Side-chain swaps in a minibinder for a Eubacteriales helix-turn-helix protein

The target was a helix-turn-helix protein from Eubacteriales, possibly a single domain of a larger chain.

Target sequence: MIADEMKVDKLQTGKKIQSLMEKNGDSVQGLSQRIGLSKSAIRNYINGNNPPSLQNLGVIANIYNVSIADIVVYRREK

The starting design was a 73-residue minibinder: MTLEESKVELSKAQARFSFMVKNGASKEEFEQLYKDIFDVFGNAPTNDEYSDLTSAVHLLVVKTEKAIAAFDQ

The predicted pose of the binder on its target:
Amino acid sequence: MIADEMKVDKLQTGKKIQSLMEKNGDSVQGLSQRIGLSKSAIRNYINGNNPPSLQNLGVIANIYNVSIADIVVYRREK
Amino acid sequence: MTLEESKVELSKAQARFSFMVKNGASKEEFEQLYKDIFDVFGNAPTNDEYSDLTSAVHLLVVKTEKAIAAFDQ
């Protein structure tokens, strides 16, 4: 089914996180300090190297007052 | 938890969600499912080996969020 073939788009999800950070005035350093993640981890999200864990998505969503659906971008895979 | 154990847990959570939709579960029951999904999957790896699991878990979370939000309309 369509839902079973959908994948997290790591690059677009990272761009969404970056956009949320910019809207809220957070640098990589600033978000690192707010949520206790390394700057390296946050850079990996923004660059699309890997998506955040579900736990860290929940924390980001809560900080920026959005839902997880507002952060994670999906694309169809064959 | 191994990837295979995680797949078993995902199947259970998906079945629980489907049963709850079919039987008209309360907002509080969906909220509890949401918490349980985070308890089980919150720190699951997100590398390429786990990519299918990650996508399916996130989709289930989104579906559960939407089910909860529907009670506020």
């Amino acid at each position: 089914m369509i839902a079973d073939e959908m994948k997290v788009d790591k690059l677009q999800t990272g761009k969404k996180i970056q956009s949320l950070m910019e809207k809220n005035g957070d640098s990589v350093q600033g978000l690192s300090q707010r949520i206790g993640l390394s700057k390296s981890a946050i850079r990996n999200y923004i660059n699309g190297n890997n998506p955040p864990s579900l736990q860290n998505l929940g924390v980001i969503a809560n900080i920026y007052n959005v839902s997880i659906a507002d952060i994670v971008v999906y694309r169809r895979e064959k | 938890m191994t990837l295979e154990e995680s797949k078993v847990e995902l199947s259970k959570a998906q079945a629980r969600f489907s049963f709850m939709v079919k039987n008209g579960a309360s907002k509080e029951e969906f909220e509890q499912l949401y918490k349980d999904i985070f308890d089980v999957f919150g720190n699951a790896p997100t590398n390429d080996e786990y990519s299918d699991l990650t996508s399916a878990v996130h989709l289930l979370v989104v579906k559960t969020e939407k089910a909860i939000a529907a009670f506020d309309q």

The site on the target comprised strand residues K7, V8 and Y74, loop residues P51 and S53, and helical residues L54, Q55, L57, I68 and A69. The binder met it with helix 2, helix 3 and the loop between them. All structures and binding effects described here were computed, and none was measured. Each step was made on, and compared with, the best design so far, called the baseline. Swaps always refer to binder residues.

1. V62R was predicted to be tolerated, with no clear change in affinity. In helix 3, valine had rested against target A69, whereas the longer arginine reached target Y74 instead. Binder E65 also lost its contacts with target I68. The gain and losses may have offset each other, and the baseline stood.

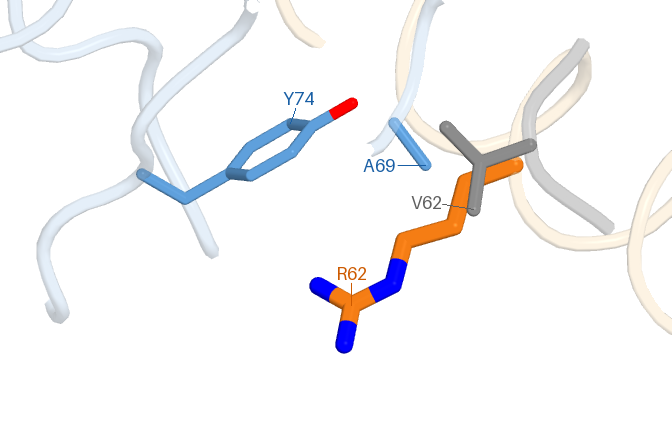
V62R beside target A69 and Y74, with the old side chain in gray, the new one in orange and target residues in blue. The close-ups each come from a single predicted structure, whose polar contacts are dashed; some don't hold up in repeat predictions, and the text doesn't count them.

2. I37K left predicted affinity about the same. This helix 2 position only grazed target L54 with either side chain, which probably explains why it accepted a charge. Binder H58 gained contact with target L54, but the swap was not kept.

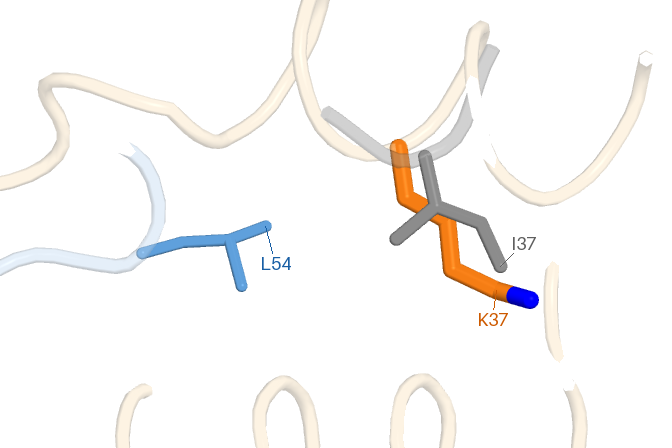
I37K near target L54.

3. T46N with H58L gave a comparable predicted binder and was not retained. In the loop, asparagine preserved the hydrogen bond to the backbone of target P51 but lacked threonine's packing against target P51 and S53. In helix 3, leucine kept histidine's contact with target L57 and the main-chain hydrogen bond to target Y74, although it no longer packed against that tyrosine.

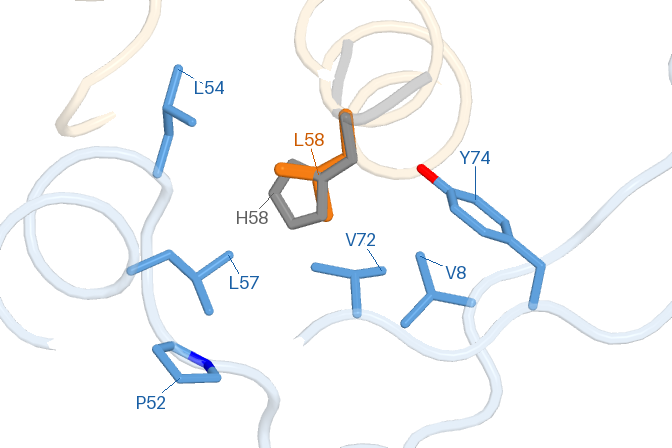
H58L among target V8, P52, L54, L57, V72 and Y74.

4. A44L was predicted to be neutral. Alanine and leucine alike made only glancing contact with target S53 from the loop, so the extra hydrophobic bulk apparently found nothing to cover. Binder T46 lost its hydrogen bond to target P51. The baseline was unchanged.

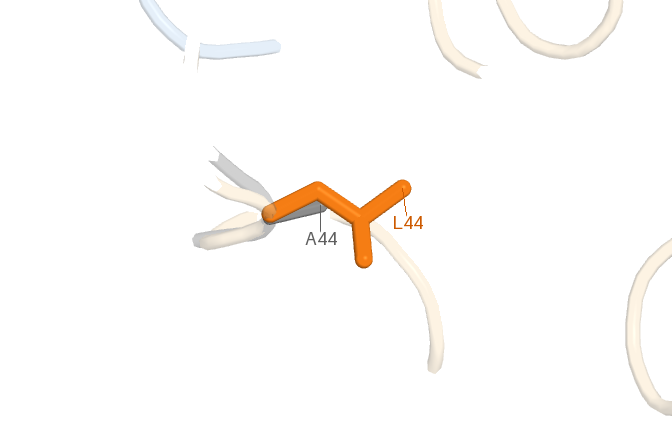
A44L, with no target residue close enough to be drawn.

5. D52Y and V61I, both in helix 3, were together predicted to be tolerated. Tyrosine gave up aspartate's salt bridge to target K7 and merely brushed target E5, while isoleucine lay against target L54 and I68 as valine had. Binder S51 gained a hydrogen bond to target K7, perhaps compensating for the lost charge pair, and binder H58 gained contact with target L54. Neither swap was kept.

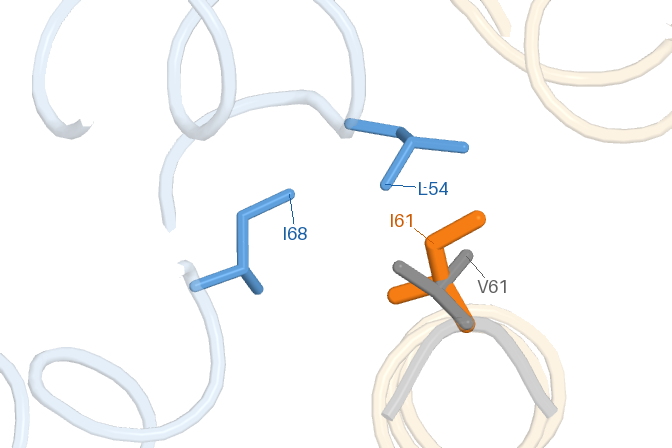
V61I beside target L54 and I68.

6. With V62T, predicted affinity increased greatly. Threonine retained valine's contact with target A69 and added both packing and a hydrogen bond with target Y74. Binder H58 gained contacts with target L54 and V72, and binder E65 with target S67. Threonine is close to valine in shape but carries a hydroxyl, so it probably supplied a polar partner for the tyrosine without disturbing the fit. This design became the baseline.

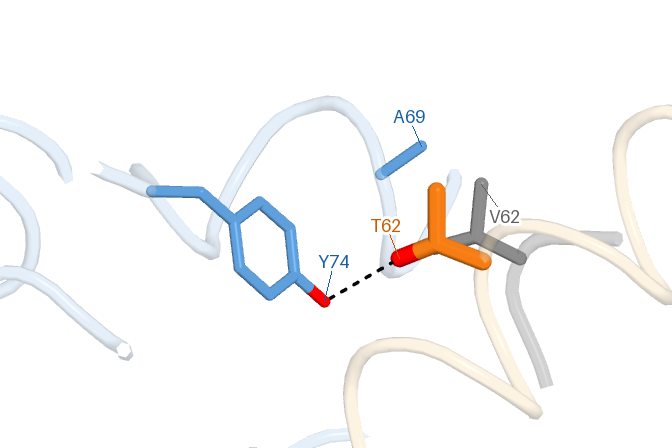
V62T beside target A69 and Y74.

7. L59V made a far poorer predicted binder and was discarded. Valine still touched target M6 and Y74 from helix 3, but the hydrogen bond from the main chain of binder residue 59 to target Y74 disappeared. Binder H58 also parted from target L54, and binder E65 from target S67. The shorter, β-branched side chain may have altered how the helix sat.

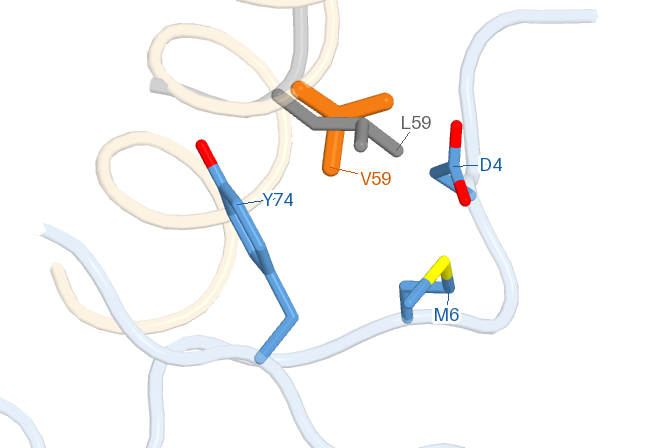
L59V with target D4, M6 and Y74.

8. L59W with T62W was predicted to be damaging. The tryptophans kept their predecessors' packing partners, target M6 and Y74 for position 59 and target A69 and Y74 for position 62, but neither position still hydrogen-bonded to the tyrosine. Binder F38 lost contact with target G58, and binder E65 its packing against target S67 and I68. Crowding was a plausible cause, although the swaps' effects could not be separated. Both were dropped.

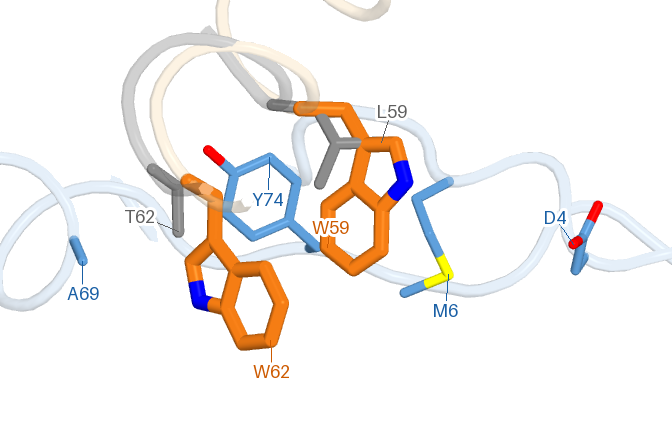
L59W and T62W with target D4, M6, A69 and Y74.

9. Predicted affinity decreased with E65I, which was not kept. The helix 3 glutamate had touched target S67 and I68 and hydrogen-bonded to the backbone of target I68 and A69. Isoleucine leaned on those last two residues but had no polar group to offer. Elsewhere, binder T46 gained contact with target S53, but binder D48 lost a salt bridge to target K10, and binder H58 lost contact with target L54 and V72.

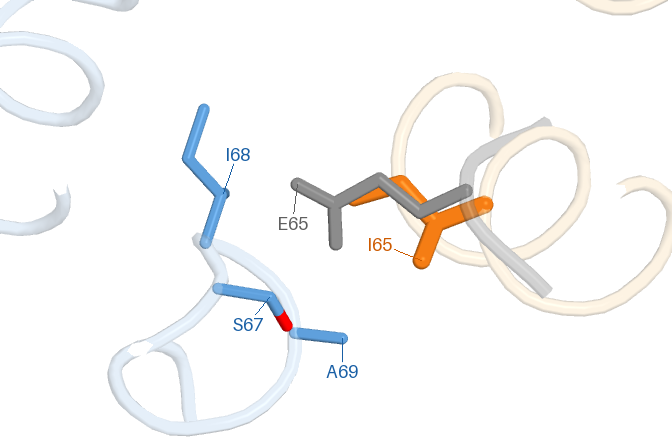
E65I near target S67, I68 and A69.

10. E65V was predicted to be severely damaging, and the baseline stood. Valine only skimmed target S67 and A69, replacing neither the packing nor the hydrogen bonds of glutamate. Exposed backbone NH groups at the start of a helix commonly pair with a carboxylate, which may be why glutamate suited this spot.

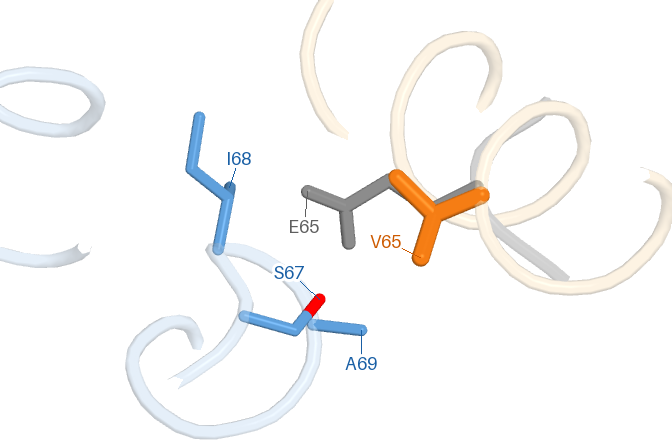
E65V near target S67, I68 and A69.

11. E65T gave a poorer predicted binder and was set aside. Threonine made no lasting contact with the target, so its hydroxyl did not take over glutamate's bonds to the backbone of target I68 and A69. The position seemed to need reach as well as polarity. The contacts did not explain why valine had fared worse still.

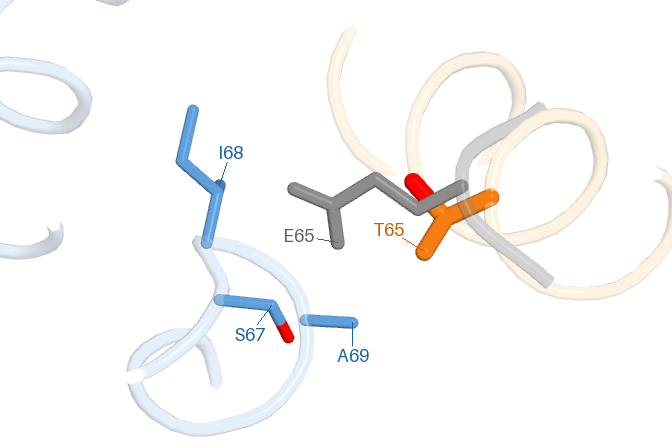
E65T near target S67, I68 and A69.

12. L59M sharply decreased predicted affinity and was not adopted. Like leucine, methionine contacted target M6 and Y74, but the main-chain hydrogen bond to the tyrosine was again absent. Binder H58 lost contact with target L54, and binder T62 its packing against target Y74. Hydrophobic contact alone did not appear sufficient at position 59.

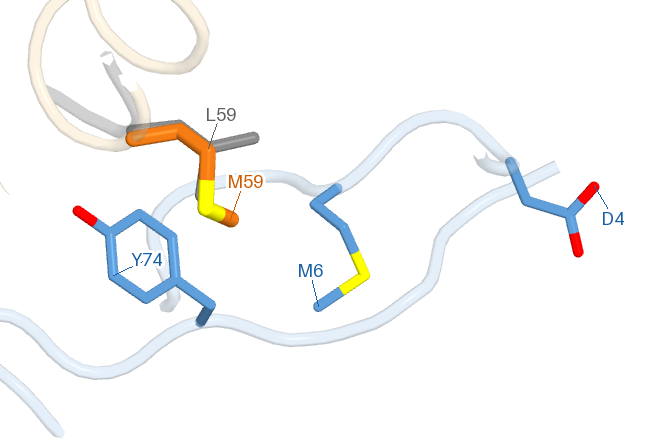
L59M with target D4, M6 and Y74.

13. L33F with F38E, both in helix 2, was predicted to be advantageous, and the pair entered the baseline. Position 33 had no persistent target contact before or after. At position 38, phenylalanine had covered target L54, G58 and I68, whereas glutamate touched only L54. Binder H58 also lost packing against target V72 and Y74. In the loop, however, binder N43 gained a hydrogen bond to target Q55, and binder T46 gained one to target N50 along with contact with target S53. The benefit may have come from a better-seated loop, but it could not be assigned to either swap alone.

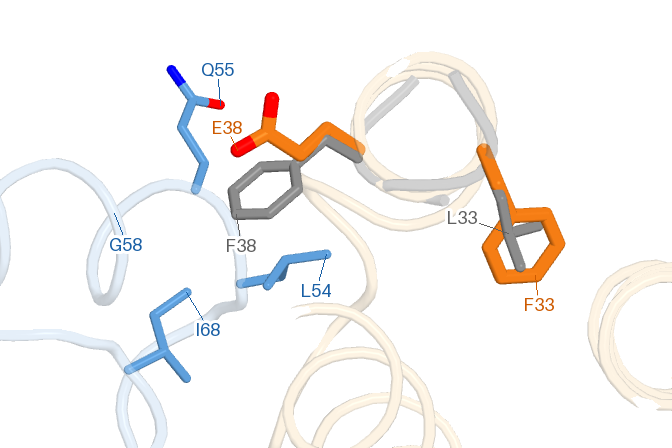
F38E and L33F, with target L54, Q55, G58 and I68.

14. S55N produced a much poorer predicted binder and was rejected. Like serine, asparagine lay against target K7 from helix 3 and hydrogen-bonded to the backbone of target V8, so the contacts did not account for the decline. The larger amide may have fitted less comfortably so close to the strand.

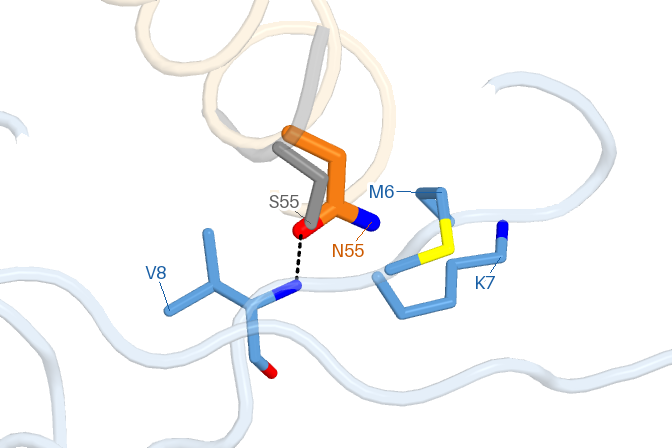
S55N beside target M6, K7 and V8.

15. H58F increased predicted affinity and was carried forward. Histidine had contacted target V8, L54 and L57 and hydrogen-bonded to the backbone of target P52. Phenylalanine gave up that bond, kept those contacts and the main-chain bond to target Y74, and added packing against target P51, V72 and Y74. A nonpolar ring probably suited this largely hydrophobic pocket better than histidine did, and filled it more fully than leucine had in step 3. The gain came even though binder T46 lost its contacts with target N50 and S53.

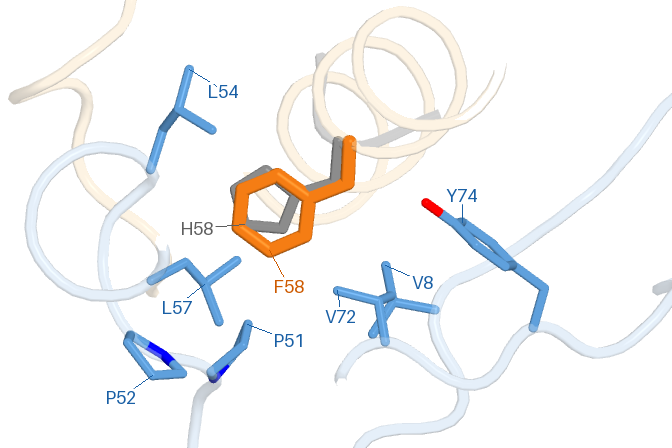
H58F among target V8, P51, P52, L54, L57, V72 and Y74.

16. L59M, made on the updated baseline, was predicted to be tolerated. Methionine matched leucine's contacts with target M6 and Y74 and, unlike in step 12, the main-chain hydrogen bond to the tyrosine survived. The intervening swaps may have steadied the helix, suggesting that this bond mattered more than the choice between the two side chains. Leucine was retained.

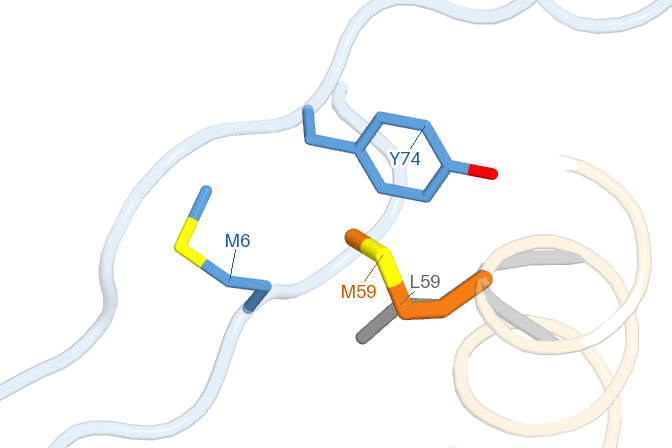
L59M with target M6 and Y74.

17. D52Q with T62W lowered predicted affinity greatly, and neither was kept. Glutamine lost aspartate's salt bridge to target K7 and found no stable partner. Tryptophan still touched target A69 and Y74 but lacked threonine's hydrogen bond, and binder E65 lost contact with target S67. Step 5 had tolerated loss of the salt bridge, whereas both designs containing T62W declined, which cast suspicion on the tryptophan without isolating it.

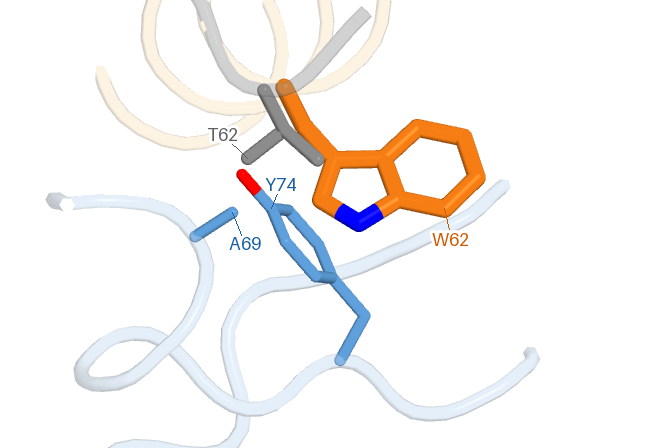
T62W beside target A69 and Y74.

The best design overall came from step 15 and carried L33F, F38E, H58F and V62T. It was a far better predicted binder than the starting design, and its interface was modelled with confidence.

Final sequence: MTLEESKVELSKAQARFSFMVKNGASKEEFEQFYKDIEDVFGNAPTNDEYSDLTSAVFLLVTKTEKAIAAFDQ

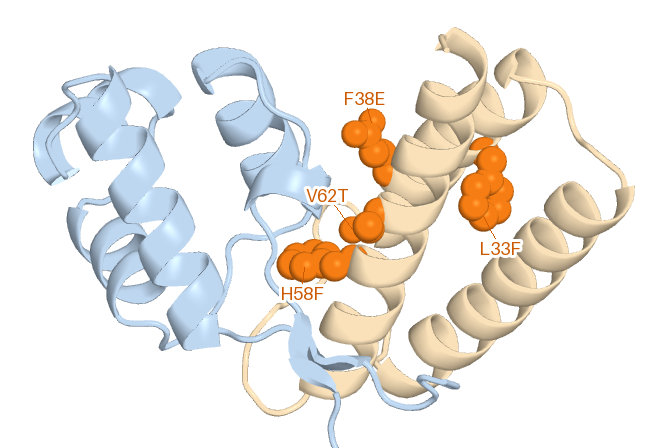
The final complex, with the target in pale blue, the binder in pale orange and side chains that differ from the start as orange spheres.

The predictions favored an interface carried by binder helix 3, combining hydrophobic packing with specific hydrogen bonds. At position 58 they favored phenylalanine, filling the pocket formed by target V8, P51, L54, L57, V72 and Y74. Position 59 suited leucine, with methionine acceptable only where the main-chain bond to target Y74 persisted, and position 61 took valine or isoleucine against target L54 and I68. The preferred polar residues were a small serine at 55 by the backbone of target V8, threonine at 62 bonding to target Y74, and glutamate at 65 reaching the backbone of target I68 and A69.

Around this core, binder G42, N43 and T46 hydrogen-bonded to target P51, L54 and Q55 between them, while binder D48 and D52 paired with target K10 and K7. Marginal positions 37 and 44 accepted the swaps tried, and phenylalanine at 38 was dispensable when replaced alongside L33F. The predictions argued against asparagine at 55, valine at 59, short or nonpolar side chains at 65 and, less certainly, tryptophan at 59 or 62.